# Nanobody substitutions against a bacterial globin

The target was a bacterial globin.

Target sequence: MELSDEQKELFASYRVGDTQYQLAGGEEGCFKLANDFYDQMETLEETQHILSLHPNNLEESRDKLARFLCFYLNGPHLYQEKYGNIQLGAAHAHIPIGSAERDAWLFCMARALDAQPWDQNFKEFLFIRFQTPAHRIQNRP

Starting nanobody, numbered sequentially along the chain: QLQLVESGGGLVQAGGSMRLSCAASRNVRYYETGWHRQAPGKQRELVARIWLVFIDYADSVKGRFTISRDNTKNTVYLQMNSLKVEDTAVYYCAARLSPGGPPYWGQGTQVTVSS

Modelled complex:
Amino acid sequence: MELSDEQKELFASYRVGDTQYQLAGGEEGCFKLANDFYDQMETLEETQHILSLHPNNLEESRDKLARFLCFYLNGPHLYQEKYGNIQLGAAHAHIPIGSAERDAWLFCMARALDAQPWDQNFKEFLFIRFQTPAHRIQNRP
Amino acid sequence: QLQLVESGGGLVQAGGSMRLSCAASRNVRYYETGWHRQAPGKQRELVARIWLVFIDYADSVKGRFTISRDNTKNTVYLQMNSLKVEDTAVYYCAARLSPGGPPYWGQGTQVTVSS
Repeated sequence: MELSDEQKELFASYRVGDTQYQLAGGEEGCFKLANDFYDQMETLEETQHILSLHPNNLEESRDKLARFLCFYLNGPHLYQEKYGNIQLGAAHAHIPIGSAERDAWLFCMARALDAQPWDQNFKEFLFIRFQTPAHRIQNRP
Repeated sequence: QLQLVESGGGLVQAGGSMRLSCAASRNVRYYETGWHRQAPGKQRELVARIWLVFIDYADSVKGRFTISRDNTKNTVYLQMNSLKVEDTAVYYCAARLSPGGPPYWGQGTQVTVSS
């Protein structure tokens, strides 16, 4: 699959500097997306399995995702400042994560993105970008 | 669980047109969705797929088939024009959230093109 020339230019514009971070609403927007993500996970019957793989208290999970998003969207390195180096694979090596768990994660992210007041092209761009961390966490078929 | 239900298949004469519909049980905006087909004695093959802004067609159907979606109805369409006998197959709707992930499949709908 290939982007149109107009879409290539638009997506290239998102990659300039901290544009993704700013379009997401900065720190506040990244934190909101992370919290909406876990709100979806807590609420949906389809995601109860991946919810069960988390600690009972999600406060740290929410904070880690929020700070990772700041970094991932080219904003401040808030994750590294609090938690150190980002090691997605190693951090999840003790949890069996297959394609079903990855897709449930992506489902929560899709619903959280859909709730944001952001341009649809930007949301779709971010969903493409979220494929990478979702696949990096996967350690089973 | 995502459920996919195809409709619109049937019998059509060569040169004719037909529109297939795939109703999804939930919003599939971020899913890669598409159509595959399987003729008797052949392997299932990709016909068309749509993912976000990307659309892709098999060479054998380019210019004749058009995939589209209506996100307000959670429905993906395949408009088939200039149908040929070799388009005869069971057509399946598919959806997946990530490349290389396992797709959800519909039950299939028969399309038969008579000469």

Every structure and binding outcome here was predicted, and none was measured.

## Step 1: L97E

Leu97, in the binder's CDR3 loop, rested against target Asp103 and Phe107. Introduced into the binder, L97E gave a severely compromised predicted affinity, with no reliable pose. A charge was probably unwelcome between an acid and an aromatic ring. The starting design remained the current lead.

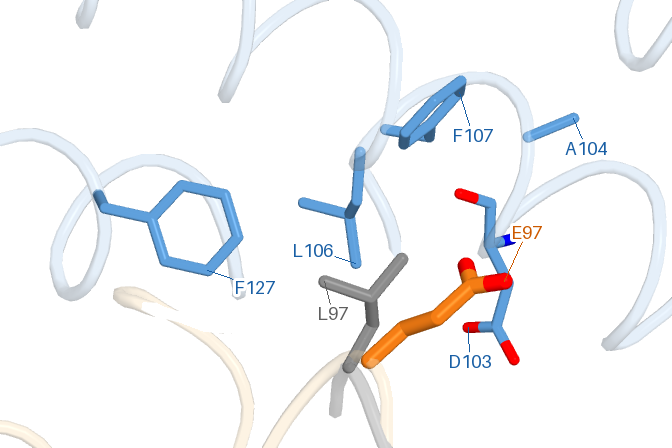
L97E overlaid on the earlier pose (old side chain gray, new orange), with target residues including Asp103 and Phe107 in blue. The close-ups each come from a single predicted structure, whose polar contacts are dashed; the discussion ignores those that don't recur across predictions.

## Step 2: L52V/F54L

In CDR2, Leu52 contacted target Glu124 and Ile128, while Phe54 met target Met1, Leu3 and Ile128. With L52V/F54L, the modelled complex seemed about as tightly bound, and the current lead stayed.

The pose shifted: Val52 met target Phe127, and Leu54 grazed target Gln131. Binder Tyr31 and Trp51 gained contacts while Arg26 lost its salt bridge and Tyr30 a hydrogen bond, so the changes may have cancelled out.

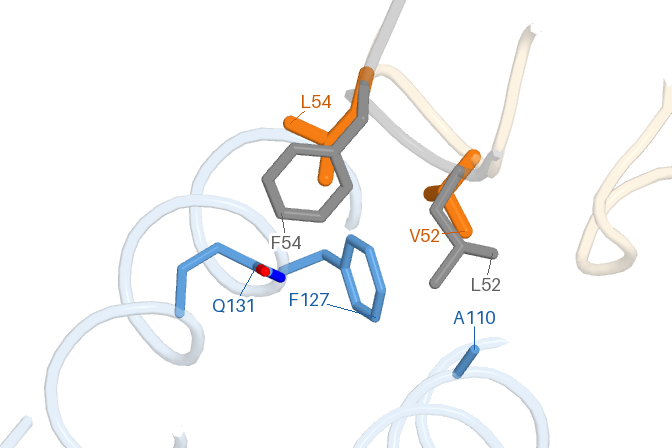
L52V/F54L near target Ala110, Phe127 and Gln131, with the old binder overlaid on the new pose.

## Step 3: P99W/G101E

In CDR3, Pro99 brushed target Gln131 and His135, and Gly101 brushed target Arg102. Predicted affinity for P99W/G101E was heavily compromised, and no convincing pose emerged. Tryptophan's bulk or glutamate's charge near target Asp103 could have been responsible.

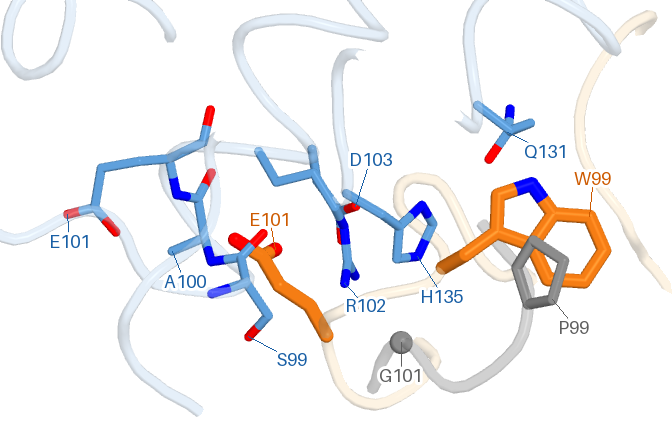
P99W/G101E overlaid on the earlier pose, near target Arg102, Asp103, Gln131 and His135.

## Step 4: V53G/P102S

Binder Val53, in CDR2, lay against target Leu3 and Gln7. Binder Pro102, in CDR3, skimmed target Ser99, Arg102 and Asp103. Together, V53G/P102S gave an improved predicted affinity, and this variant became the current lead.

Gly53 only grazed target Glu2 and Gln7, and Ser102 made no lasting contact. Binder Ser98 switched its hydrogen bonds from target Arg102 and Asp103 to Gln131 and His135. Less crowding in CDR2 or a freer CDR3 may have helped.

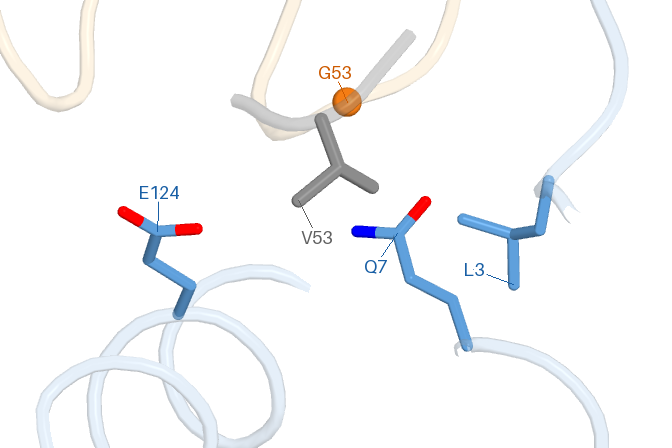
V53G beside target Leu3, Gln7 and Glu124.

## Step 5: F54A

Binder Phe54 now lay against the target's N-terminal Met1, Glu2 and Leu3, as well as Ile128. With F54A, the modelled complex seemed more tightly bound, and the substitution joined the current lead.

Ala54 kept the N-terminal contacts but gave up Ile128. The backbone of binder Leu52 gained a hydrogen bond to target Gln7, and binder Ser98 returned to its earlier partners. A methyl group probably let CDR2 settle better than a ring did.

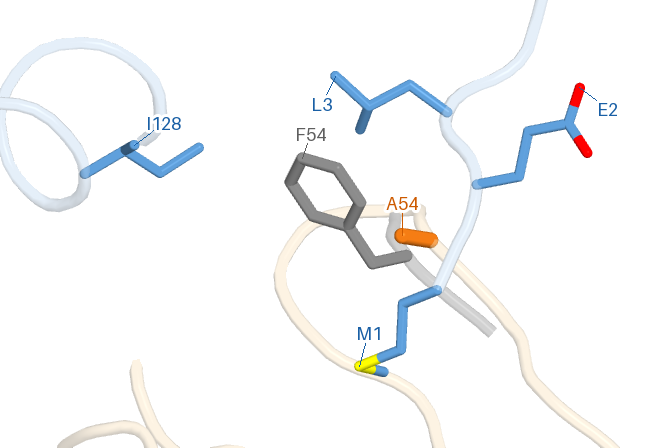
F54A beside target Met1, Glu2, Leu3 and Ile128.

## Step 6: Y31F/G101R

Tyr31, in CDR1, lightly touched target Phe107, and binder Gly101 skimmed target Arg102 and Asp103. Predicted affinity for Y31F/G101R was sharply reduced, with no dependable pose. The new arginine may have crowded or repelled target Arg102, though the lost tyrosine hydroxyl could also have mattered.

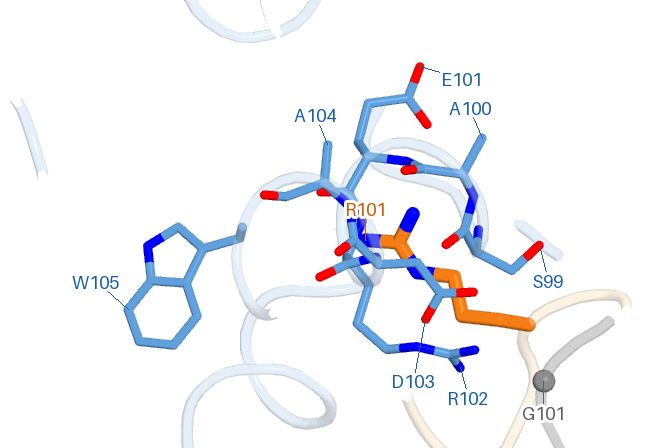
G101R overlaid on the earlier pose, near target Arg102 and Asp103.

## Step 7: Y31H/S98D

Binder Tyr31 sat at the edge of target Phe107, while binder Ser98 hydrogen-bonded to target Arg102 and Asp103. Introducing Y31H/S98D gave a far weaker predicted affinity, and the binder could not be placed reliably. An acid beside target Asp103 was a plausible cause, but histidine's effect was not separated.

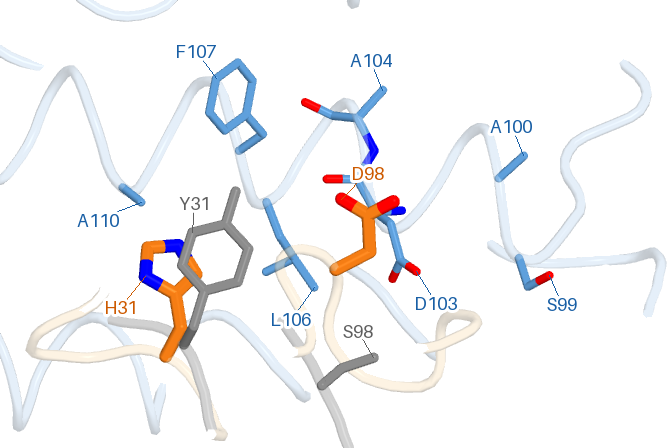
Y31H/S98D overlaid on the earlier pose, near target Asp103, Leu106 and Phe107.

## Step 8: Y30N/R49L

Tyr30, in CDR1, nestled among target Ala110, Asp114, Lys123, Glu124 and Phe127, hydrogen-bonding to Asp114 and Gln120. Arg49, in CDR2, contacted target Met1. With Y30N/R49L, the modelled complex seemed much more loosely bound and had no trustworthy pose. Asparagine was probably too short to replace the ring, and losing arginine may have added to the cost.

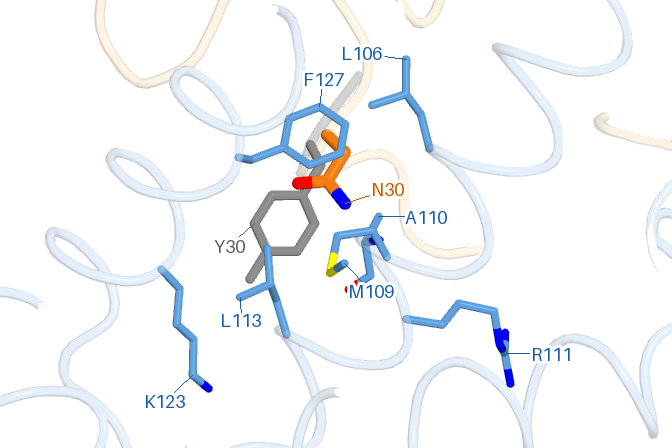
Y30N overlaid on the earlier pose, near target Ala110, Leu113, Lys123 and Phe127.

## Step 9: S98Q

The hydroxyl-bearing Ser98 of the binder formed hydrogen bonds with target Arg102 and Asp103. Predicted affinity for S98Q was severely compromised.

Gln98 kept the bond to Asp103 and reached target Leu106, while binder Trp51 gained target Ile128. However, the Arg102 bond disappeared, as did a backbone hydrogen bond from binder Leu97 to target Gln131. The longer side chain probably disturbed the seating of CDR3.

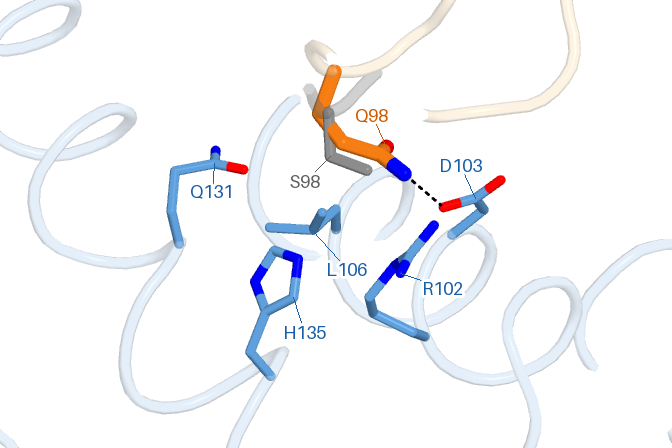
S98Q among target Arg102, Asp103, Leu106, Gln131 and His135.

## Step 10: Y30Q/E32Y

Binder Tyr30 spanned the space between target Ala110 and Phe127, while Glu32, also in CDR1, just reached target Met1. In the binder, Y30Q/E32Y gave a greatly reduced predicted affinity and no credible pose. Glutamine can form hydrogen bonds but probably missed the ring's broad contact. Added bulk at position 32 may also have hurt.

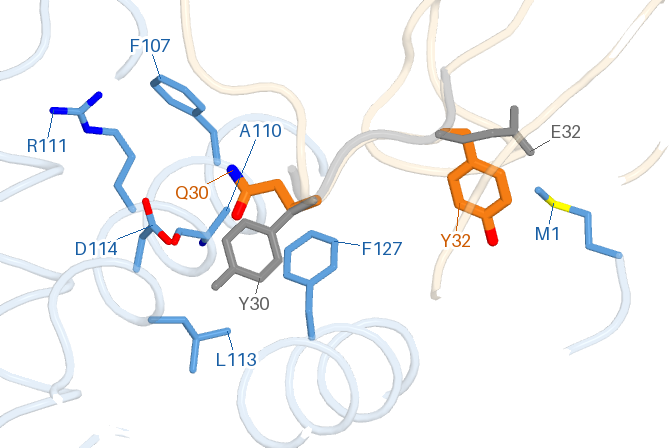
Y30Q/E32Y overlaid on the earlier pose, near target Met1, Ala110, Asp114 and Phe127.

## Step 11: Y30S/G53I

Binder Tyr30 hydrogen-bonded to target Asp114 and Gln120, whereas binder Gly53 made only glancing contact with target Gln7. With Y30S/G53I, the modelled complex seemed far more loosely bound, and its pose was uncertain. Serine may have left a gap while isoleucine crowded CDR2.

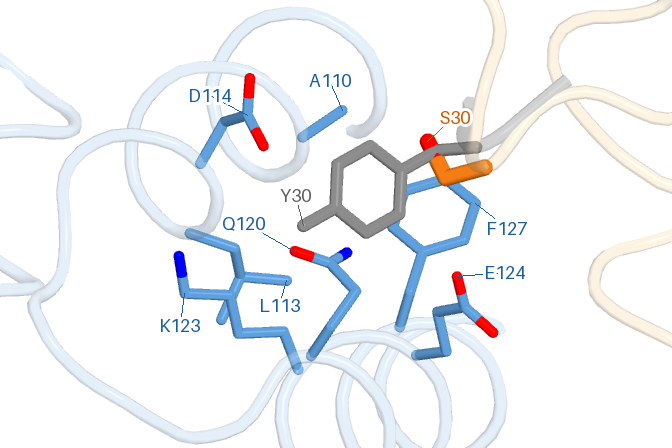
Y30S overlaid on the earlier pose, near target Asp114, Gln120 and Phe127.

## Step 12: R26I/P99S

Arg26, in CDR1, formed a salt bridge with target Glu46 and touched Phe107, but sat near the target's like-charged Arg111. Binder Pro99 grazed target Gln131 and His135. Predicted affinity for R26I/P99S was essentially unaltered, so the current lead stayed.

Ile26 only brushed Phe107, and binder Ser99 had no stable contact. Binder Leu97 gained target Phe127, while Ala54 lost target Glu2. Relief from charge repulsion may have offset the missing salt bridge.

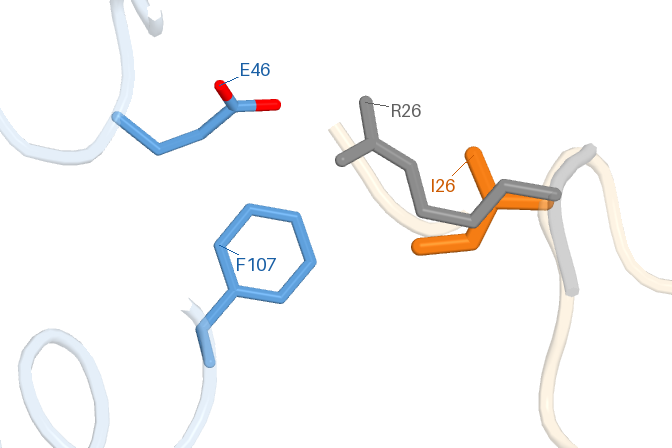
R26I beside target Glu46 and Phe107.

## Step 13: L52N

Binder Leu52 leaned on target Glu124 and Ile128, with its backbone bonded to Gln7. Introduced alone, L52N gave a compromised predicted affinity.

Asn52 retained Gln7 and Ile128 but lost Glu124, and binder Leu97 lost target Leu106. A new backbone hydrogen bond between binder Ile55 and target Glu2 apparently did not compensate. A polar amide probably suited the surface around Ile128 less well than leucine.

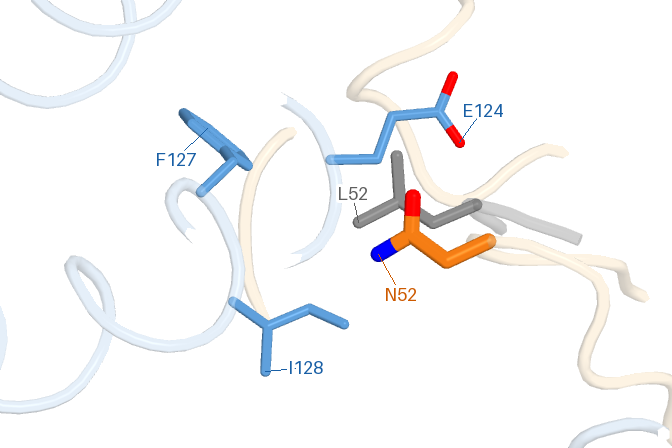
L52N beside target Glu124, Phe127 and Ile128.

## Step 14: G53I

Binder Gly53, lacking a side chain, scarcely reached target Gln7. With G53I, the modelled complex seemed much more loosely bound.

Ile53 contacted target Leu3, Gln7 and Phe11 and made a backbone hydrogen bond to Gln7. Its neighbours paid for this: binder Leu52 lost its own Gln7 bond, and Ala54 lost target Glu2 and Leu3. The branched side chain probably displaced the loop, consistent with the gain when valine was removed in step 4.

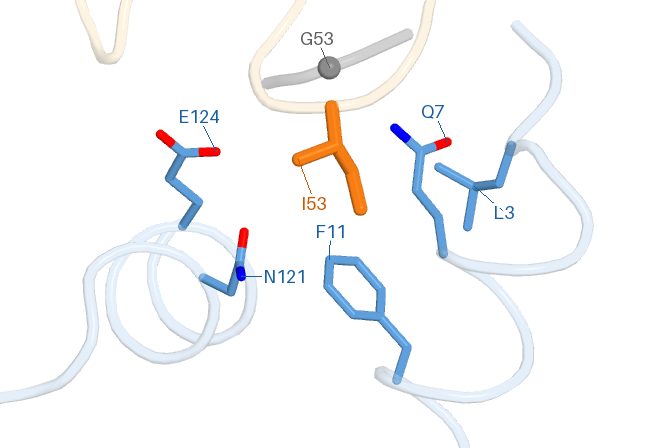
G53I beside target Leu3, Gln7 and Phe11.

## Step 15: A54F/G101A

Binder Ala54 sat against target Met1, Glu2 and Leu3, and binder Gly101 skirted target Arg102 and Asp103. Predicted affinity for A54F/G101A was heavily compromised.

Both new residues kept the same partners, and binder Arg26 lost target Phe107, so the contacts did little to explain such a large drop. The direction agreed with the preference for alanine in step 5, although G101A may have contributed.

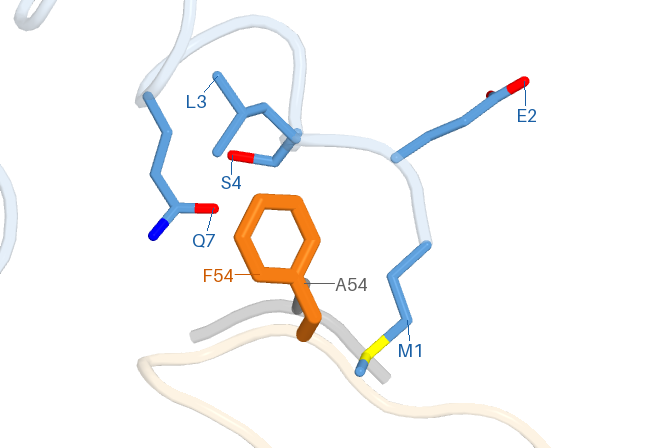
A54F beside target Met1, Glu2 and Leu3.

## Step 16: P99E/G101S

Binder Pro99 had only faint contact with target Gln131 and His135, as did binder Gly101 with target Arg102 and Asp103. Introduced together, P99E/G101S gave an improved predicted affinity, and both joined the current lead.

Ser101 hydrogen-bonded to Arg102 and Asp103, while binder Ser98 moved to Gln131 and His135, and Leu97 gained target Phe127. Glu99 lightly touched Arg102, Gln131 and His135. Engaging both polar patches at once probably helped, possibly alongside attraction between Glu99 and Arg102.

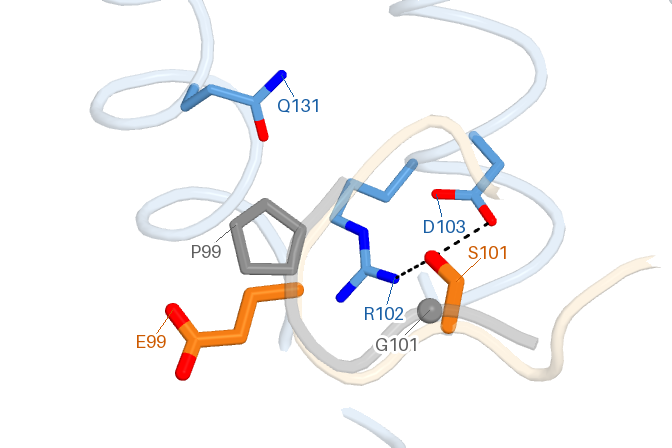
P99E/G101S beside target Arg102, Asp103 and Gln131.

## Step 17: W51V

Trp51, in CDR2, lay against target Met1 and Gln131. With W51V, the modelled complex seemed more loosely bound. Val51 made no persistent contact, and binder Ala54 lost target Glu2. Valine was probably too small to span the gap that tryptophan had filled.

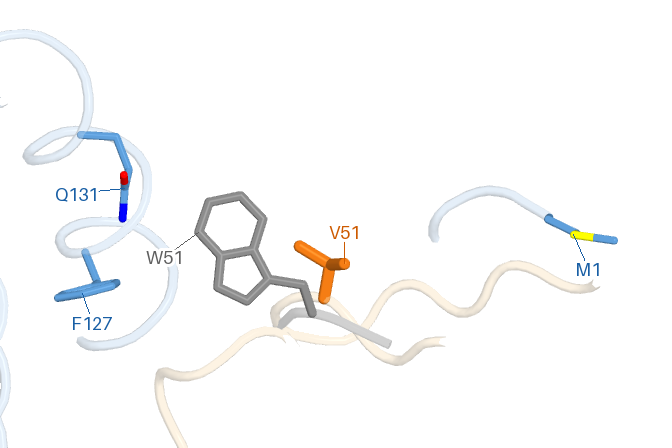
W51V near target Met1, Phe127 and Gln131.

## The final design: V53G/F54A/P99E/G101S/P102S

The lead from step 16 was the best overall, with far better predicted binding than the start and a confidently modelled interface.

Final sequence: QLQLVESGGGLVQAGGSMRLSCAASRNVRYYETGWHRQAPGKQRELVARIWLGAIDYADSVKGRFTISRDNTKNTVYLQMNSLKVEDTAVYYCAARLSEGSSPYWGQGTQVTVSS

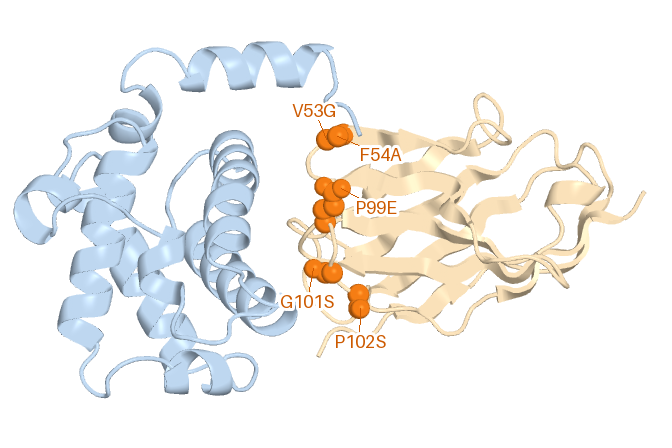
The final complex, with the target pale blue, the binder pale orange and side chains that differ from the start as orange spheres.

## What this target wants from a binder

In CDR1, the predictions favored tyrosine at position 30, combining ring contact around target Ala110 and Phe127 with hydrogen bonds to Asp114 and Gln120. Every replacement fared badly, though each came with another substitution. The salt bridge from binder Arg26 appeared more negotiable.

In CDR2, they favored a large Trp51 and a hydrophobic Leu52, followed by small Gly53 and Ala54 against the target's N-terminal region. In CDR3, they favored hydrophobic Leu97 against target Leu106, Phe107 and Phe127. Short hydrogen-bonding serines at 98 and 101, accompanied by Glu99, served the neighbouring polar patches.

The predictions argued against an acid at binder position 97, a longer side chain at 98, bulk at 53 or 54 and, less certainly, charge at 98 or 101. Extra contacts from a larger residue were a poor trade when its neighbours lost theirs.